Target, translation initiation factor IF-3 from the endosymbiont GvMRE of Glomus versiforme (possibly one domain of it): MAKLNNKKKPSSLYLINEQIPFVEVLLVGNSTGQENGIISKEKALKKAQEQRKDLVCFRLPDPSKETLAVCKIIDYQKYLYELKKKPKTQKNVLKKIELTYRIGEKDEKTKIEKIKKWLENNHQVKVSLKMVGREREHKDLVLEKCKNIIANLQLQSKEIKLQGKIKLQGKIYNFLLQKVSKNTNIYANNQPVS
Starting binder, a nanobody: QVQLQESGGGLVQAGSSLRLACAATGSISNLYSMGWYRQAPGKQRGMVAIIYSNGITGYADSVKGRFTISRDNAKNTVYLQMNSLKPEDTATYYCHALKVRFLEGGFLAAAYWGQGTQVTVSS

A model of the two together, with the target as the first chain:
Amino acid sequence: MAKLNNKKKPSSLYLINEQIPFVEVLLVGNSTGQENGIISKEKALKKAQEQRKDLVCFRLPDPSKETLAVCKIIDYQKYLYELKKKPKTQKNVLKKIELTYRIGEKDEKTKIEKIKKWLENNHQVKVSLKMVGREREHKDLVLEKCKNIIANLQLQSKEIKLQGKIKLQGKIYNFLLQKVSKNTNIYANNQPVS
Amino acid sequence: QVQLQESGGGLVQAGSSLRLACAATGSISNLYSMGWYRQAPGKQRGMVAIIYSNGITGYADSVKGRFTISRDNAKNTVYLQMNSLKPEDTATYYCHALKVRFLEGGFLAAAYWGQGTQVTVSS
Repeated sequence: MAKLNNKKKPSSLYLINEQIPFVEVLLVGNSTGQENGIISKEKALKKAQEQRKDLVCFRLPDPSKETLAVCKIIDYQKYLYELKKKPKTQKNVLKKIELTYRIGEKDEKTKIEKIKKWLENNHQVKVSLKMVGREREHKDLVLEKCKNIIANLQLQSKEIKLQGKIKLQGKIYNFLLQKVSKNTNIYANNQPVS
Repeated sequence: QVQLQESGGGLVQAGSSLRLACAATGSISNLYSMGWYRQAPGKQRGMVAIIYSNGITGYADSVKGRFTISRDNAKNTVYLQMNSLKPEDTATYYCHALKVRFLEGGFLAAAYWGQGTQVTVSS
């Protein structure tokens, strides 16, 4: 129980070094030529210590598929530092922004840039285009403006997708945008599909 | 907030049996695995047996065929039946639980340990 000095439960603790409870692990490298293969946890930990790095578990074993825990030898403090540089509030938070049909060109550009930044940070963005006055008589023109905003964003980044359809609720057109990226982050092989 | 309480240790003669129990309390509905580890003086703590949430088990080679891990979900208790005990089995036995939260692209895990129970096997 060497690591129970902490009085509070660890809520975001990764399995590292001695904390890894598995007898054997699949050790993977970060580059071509790095040692990959099935190795005892003890030997993998010695290798990490020789490099003055840490053994870090990135994937839990799935006994039903006879998979092993997947580990890498990395500098754990550097890894945590790189994670902290990503905004911690970037779990698909829904951001909301409102425009009017006759928004000025400068103000529209400002809001479009804000939408782009939110999408780049993996937020969903709900865009609301509010009709004022006689604009409600020209819903087809306002709908076309929504479509043009979406198309312009997609020209700049093919990864931006409209989720569902543009919906009219009262005097407001709403649409939801999300960036669908090729995931290069560490994955969990046991992630549930909802 | 997982608390583990071991029981069932003691002093026995070689060839005897013991049954260890580990009762889990607290936030235990989503445990990924529970298991038993042991540590003899001067040696590193090593896995003895593990049981996953789906019921699949695993054993260290040194105890296969002699030890059996099982779980009673109604009592939230994991047992280690130790048969044909040898002096080499003498150690402090620790219950272990792993709680996991799966995330997009990864997981977070927390390991919980019991206080340990002594098993001594005399010649």

IF-3 is a bacterial protein that helps the ribosome begin translation correctly. The site considered here combines the loop from about Asn6 to Val23 with the strand residues Cys57, Phe58 and Arg59, the loop that follows them up to Ser64, and a few residues near the chain's end, such as Asn190 and Gln191. Much of it is nonpolar: Leu13, Leu15, Pro21, Phe22, Phe58, Leu60 and Pro61 all offer greasy surface. Among them sit the polar Ser11 and Ser12 and the charged Lys9, Glu18 and Arg59.

Every structure and every effect on binding described here was computed, by scoring interfaces from a structure prediction model; none was measured. Residues are numbered sequentially along each chain. Each variant is compared with the parent, the best design so far. At the outset the parent is the starting nanobody, whose modelled placement is too uncertain for its contacts to be read.

The first variant puts valine in place of the binder's Ile56, in CDR2, and isoleucine in place of its Val100, in CDR3. By the score it is neither superior nor inferior to the parent, which stays. Both swaps exchange one branched, nonpolar side chain for another, differing by a single carbon. Neither design gives a dependable pose, so no contact explains the tie.

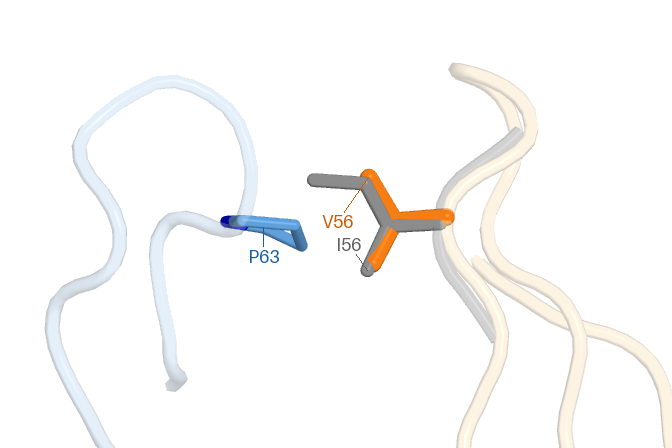
Ile56 to valine in the binder, near target Pro63, with the old side chain gray, the new one orange, the target's residues blue, and the old binder laid onto the new pose. Only one of the repeated predictions is pictured each time, with dashes for its possible hydrogen bonds; only those that persist from model to model count as bonds in the text.

Next comes valine in place of Phe102 in CDR3. The calculation separates this variant from the parent by next to nothing, and the parent is kept. The swap trades a broad aromatic ring for a small aliphatic side chain, a large change in shape. With no trustworthy pose on either side, the model does not show what the ring was doing, or whether it was touching the target at all.

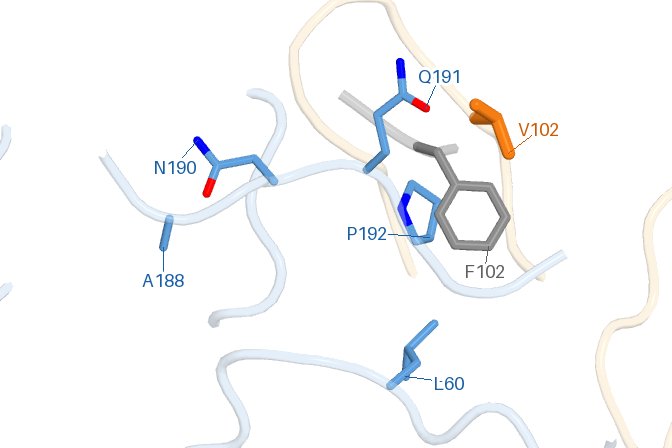
Phe102 to valine in the binder, with target residues Leu60, Ala188, Asn190, Gln191 and Pro192.

Valine in place of Ala109, also in CDR3, leaves the modelled interaction about as strong as before, so the parent is unchanged. The swap adds a little nonpolar bulk. Again the placement is uncertain before and after, and the contacts offer no explanation.

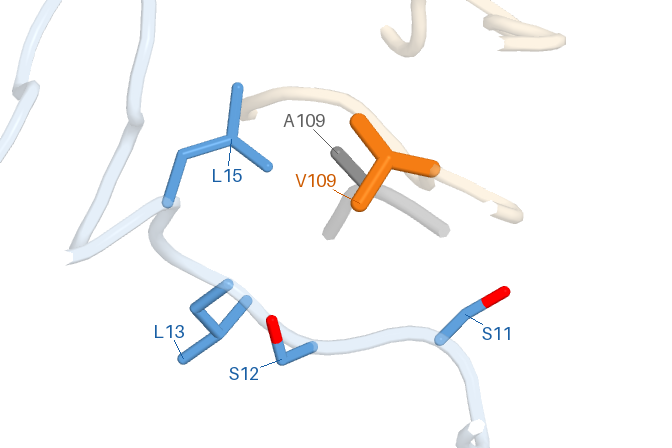
Ala109 to valine in the binder, with target residues Ser11, Ser12, Leu13 and Leu15.

With glutamate in place of Phe107 in CDR3, the variant is a poorer predicted binder, and the parent stays. No reliable contacts are available to account for this. One plausible reading is that a negatively charged side chain cannot replace a nonpolar aromatic one on a site with so much greasy surface.

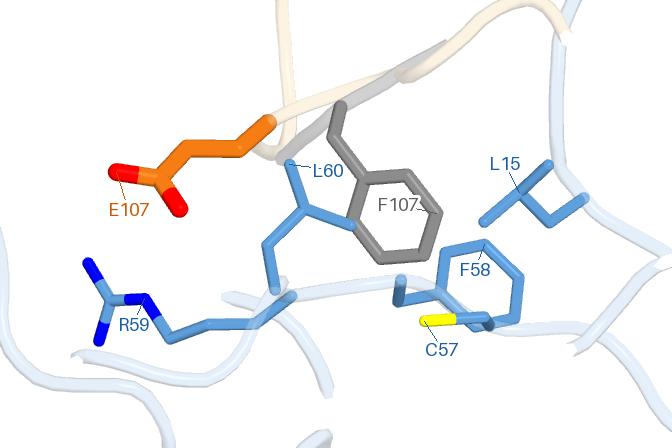
Phe107 to glutamate in the binder, with target residues Leu15, Cys57, Phe58, Arg59 and Leu60.

Methionine in place of Leu108 in CDR3 is computed to be favorable, and this variant becomes the parent. Leu108 had no readable contacts. Met108 now lies against the target's Ser11, Ser12 and Leu13. Its long, flexible, nonpolar side chain probably suits this stretch of loop, although the lack of a clear earlier pose prevents a direct comparison.

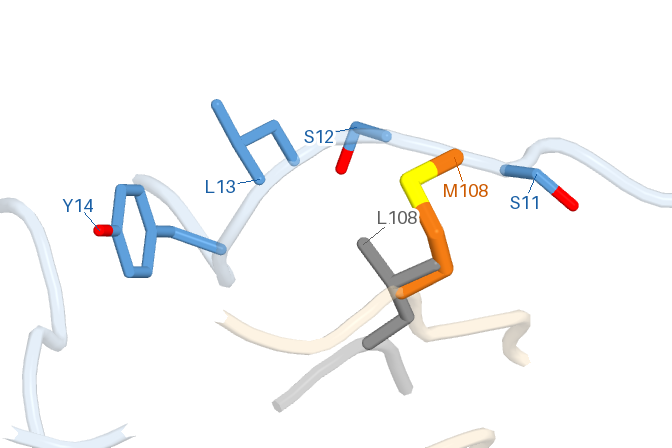
Leu108 to methionine in the binder, with target residues Ser11, Ser12, Leu13 and Tyr14.

Arginine in place of Glu104 in CDR3 makes the modelled interaction stronger, and the swap is carried forward. Glu104 has no lasting contact with the target. Arg104 hydrogen-bonds to the target's Ser181 and rests against it, while the whole pose moves somewhat. The gain may come from arginine's longer reach and its capacity for hydrogen bonding, though the shift in pose blurs the cause.

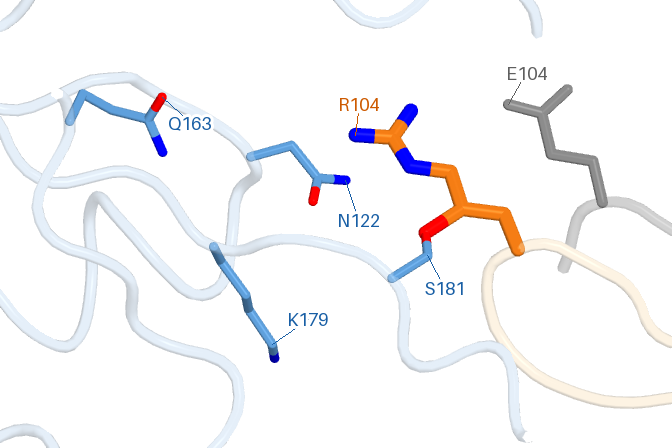
Glu104 to arginine in the binder, with target residues Asn122, Gln163, Lys179 and Ser181.

The following variant makes two swaps: phenylalanine in place of Tyr52 in CDR2, and leucine in place of Met108. It is inferior by the score, and the parent remains. Phe52 keeps the contacts Tyr52 had, with the target's Phe22, Pro61 and Pro63. Leu108, however, loses the steady contact Met108 made with Ser11, Ser12 and Leu13. The pose also shifts, and hydrogen bonds from Arg104 to Ser181 and from the backbones of Gly105 and Phe107 to Tyr14 disappear. The loss of methionine's reach is a likely contributor, but the two swaps are not separated.

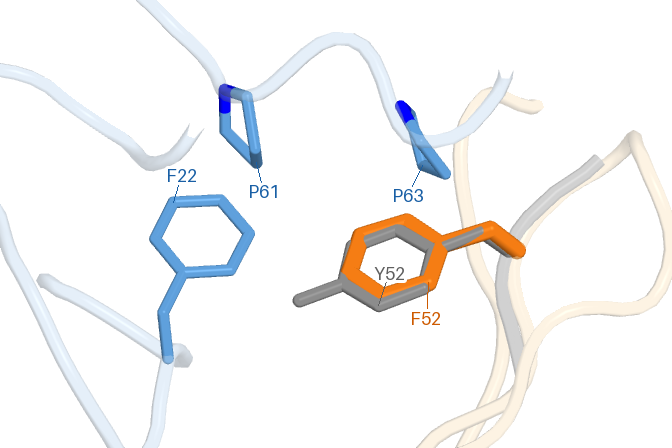
Tyr52 to phenylalanine in the binder, with target residues Phe22, Pro61 and Pro63, and the old binder laid onto the new pose.

Another double variant places arginine at Met108 and isoleucine at Ala109. The calculation disfavors it heavily, and the parent stands. In the parent, Met108 covers Ser11, Ser12 and Leu13, while Ala109 pairs backbone to backbone with Ser12 and touches Leu15. The variant has no dependable pose, so these contacts can no longer be counted on. A charged side chain at 108 and a bulkier one at 109 could each be disruptive; the result does not say which matters more.

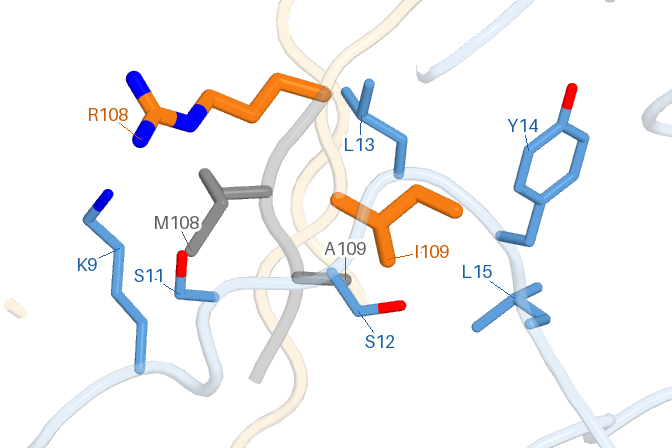
Met108 to arginine and Ala109 to isoleucine in the binder, with target residues Lys9, Ser11, Ser12, Leu13, Tyr14 and Leu15.

Isoleucine in place of Ala111, near the end of CDR3, gives a variant that scores level with the parent, which is retained. Ala111 only grazes the target's Lys9, whereas Ile111 reaches Leu15 and Gln19. As the pose shifts, the side chain of Tyr37 gains a hydrogen bond to the backbone of Glu18. Against that, Arg104 loses Ser181, and the backbones of Gly105 and Phe107 lose their hydrogen bonds with Tyr14. Gains and losses seem to offset each other.

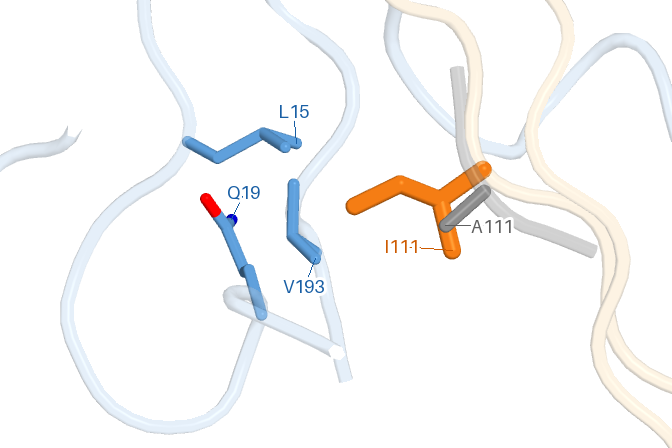
Ala111 to isoleucine in the binder, with target residues Leu15, Gln19 and Val193.

Aspartate in place of Ala109 is computed to be strongly unfavorable, so the parent is kept. Ala109 sits against Leu15, with its backbone hydrogen-bonded to that of Ser12; in the variant no confident placement survives. A negative charge beside a nonpolar leucine is a poor match, which probably contributes to the drop.

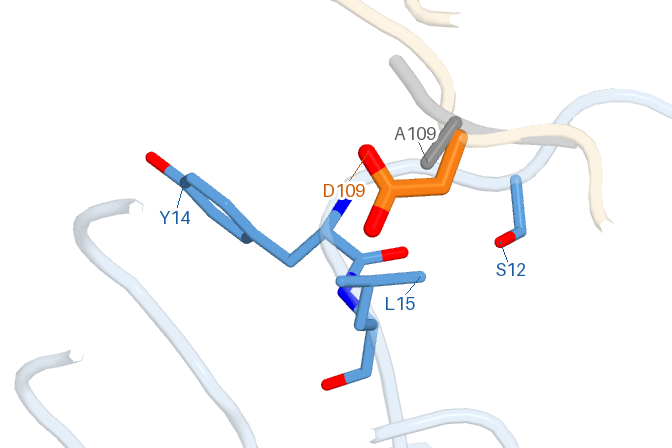
Ala109 to aspartate in the binder, with target residues Ser12, Tyr14 and Leu15, and the variant laid onto the earlier design's pose.

Leucine in place of Phe107 yields a much poorer predicted binder, and the parent does not change. Phe107 touches Tyr14, Leu15, Cys57, Phe58, Arg59 and Leu60 on the target, and its backbone hydrogen-bonds with that of Tyr14. The variant has no reliable pose. Since leucine is also nonpolar, greasiness alone does not appear to be enough here; the size and flatness of an aromatic ring probably matter.

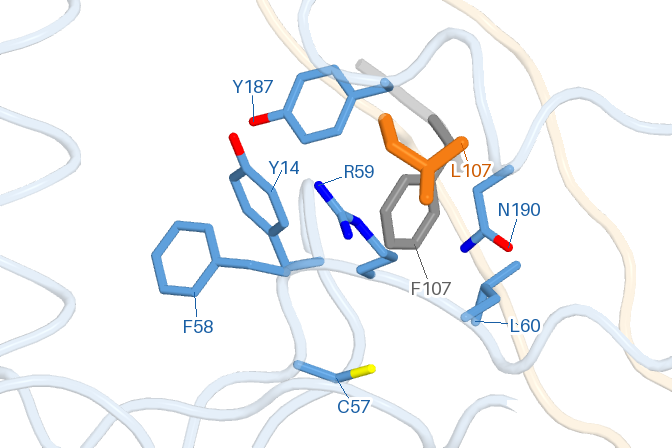
Phe107 to leucine in the binder, with target residues Tyr14, Cys57, Phe58, Arg59, Leu60, Tyr187 and Asn190.

In CDR1, arginine in place of Tyr32 makes the modelled interaction far weaker, and the parent holds. Tyr32 lies against the target's Phe22 and Leu60, and its side chain hydrogen-bonds to the backbone of Pro61. With arginine, the pose is no longer dependable. Tyrosine joins an aromatic face to a polar hydroxyl, and a charged, non-aromatic side chain is likely a poor substitute next to Phe22 and Leu60.

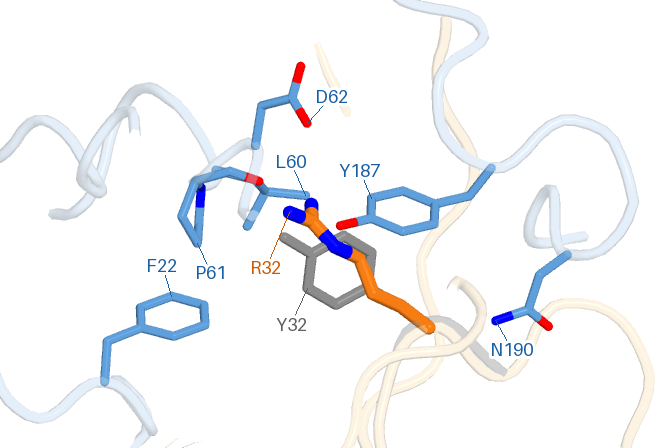
Tyr32 to arginine in the binder, with target residues Phe22, Leu60, Pro61, Asp62, Tyr187 and Asn190, and the variant laid onto the earlier design's pose.

Lysine in place of Arg104 is disfavored by the calculation, and the parent stays. Both side chains are positively charged, but the contact with Ser181 is gone, and Lys104 comes close to the target's Lys91 as the pose moves. Repulsion between like charges, together with the lost hydrogen bond, may explain the decline.

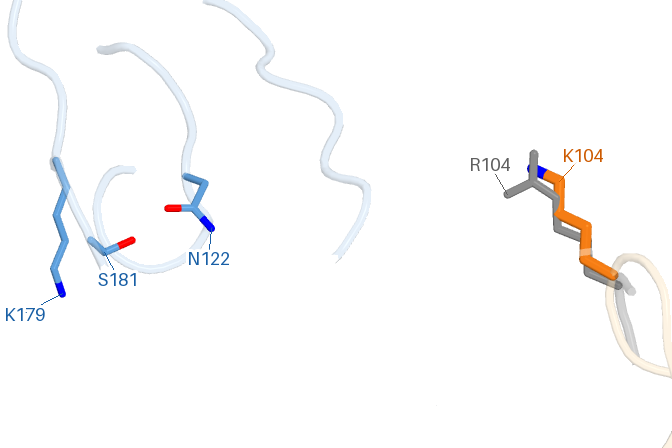
Arg104 to lysine in the binder, with target residues Asn122, Lys179 and Ser181.

Isoleucine in place of Val100, this time alone, is superior by the score and becomes part of the parent. Valine and isoleucine both rest against the target's Leu60, so the list of contacts at this position is unchanged. The extra carbon may fill the space beside Leu60 a little better. The pose shifts too, and Arg104 loses its hydrogen bond to Ser181, a loss that evidently does not outweigh the predicted gain.

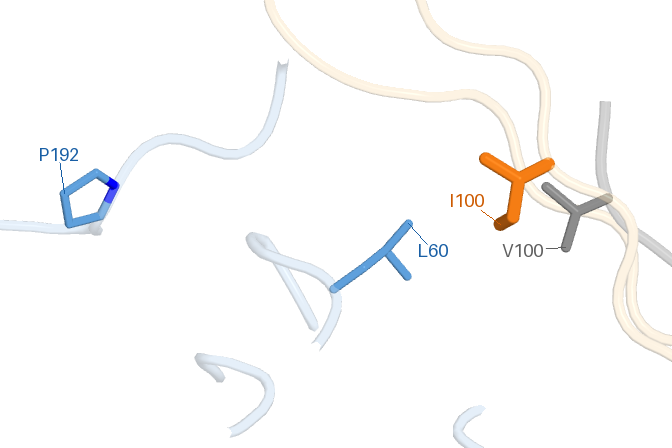
Val100 to isoleucine in the binder, with target residues Leu60 and Pro192.

Alanine in place of Gly106 and isoleucine in place of Ala111, made together, give a better predicted binder, and both swaps are carried forward. Gly106 just brushes the target's Tyr14, while Ala106 settles against it. Ile111 contacts Leu15 and Gln19, where Ala111 had no steady partner. The added nonpolar surface plausibly helps, but the pose also shifts. Isoleucine at 111 made no difference in an earlier parent, and alanine at 106 is never tried alone, so the credit cannot be divided.

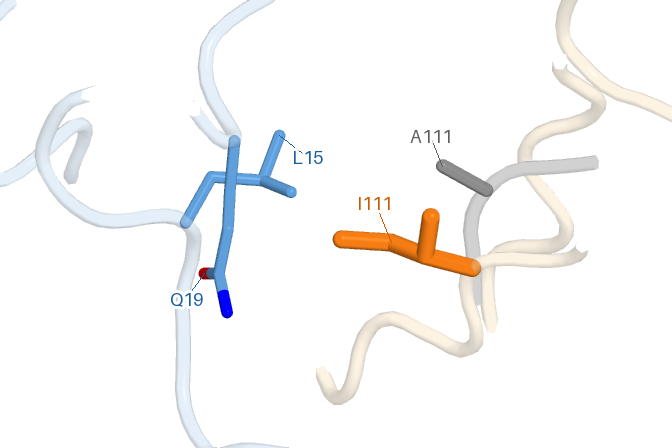
Ala111 to isoleucine in the binder, with target residues Leu15 and Gln19.

This last variant is the best design overall. It carries Ile100, Arg104, Ala106, Met108 and Ile111, has a confident modelled interface, and is a far better predicted binder than the starting nanobody.

Best design: QVQLQESGGGLVQAGSSLRLACAATGSISNLYSMGWYRQAPGKQRGMVAIIYSNGITGYADSVKGRFTISRDNAKNTVYLQMNSLKPEDTATYYCHALKIRFLRGAFMAAIYWGQGTQVTVSS

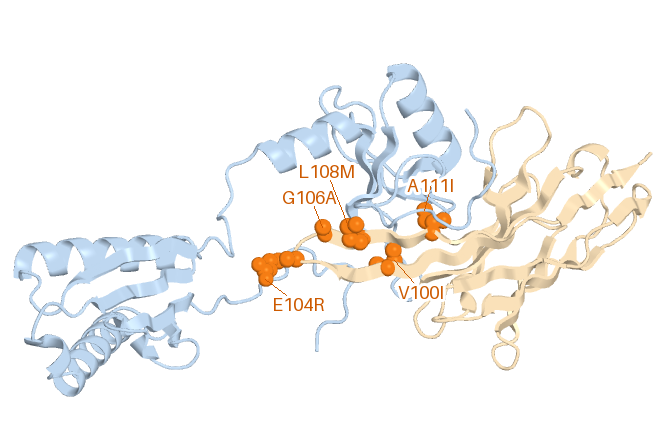
The whole complex, with the target in pale blue, the binder in pale orange, and the side chains that differ from the starting design as orange spheres.

What this target wants, as far as the predictions go, is a largely nonpolar CDR3 laid along its Ser11 to Leu15 loop and against Phe58 and Leu60, supported by CDR1 and CDR2 around Phe22, Pro61 and Pro63.

Position 107 carries much of that interface, and the predictions favor phenylalanine there: both glutamate and leucine score worse. At 32 they favor tyrosine, which pairs an aromatic face with a hydrogen bond, over arginine. Position 108 favors methionine over leucine, and a charged residue there is best avoided, though arginine was tested only alongside another swap. At 109, a small, uncharged residue looks safest. Aspartate is strongly disfavored, isoleucine appeared only in a failed pair, and valine was neutral in a design without a clear pose.

Around this core, isoleucine at 100 is favored next to Leu60, although it made no difference when paired with valine at 56 in the starting design. Arginine at 104 is preferred to both glutamate and lysine, yet its bond to Ser181 is not essential: in the best design it rests against Thr184 instead. Alanine at 106 and isoleucine at 111 are favored as a pair, with their separate shares unresolved. Tyr52 contacts Phe22, Pro61 and Pro63, but the need for its hydroxyl remains untested on its own.

The broader lesson is to match nonpolar surface with side chains of the right size and shape, to keep the backbone hydrogen bonds to Ser12 and Tyr14, and to be wary of placing charge against the greasy parts of the site.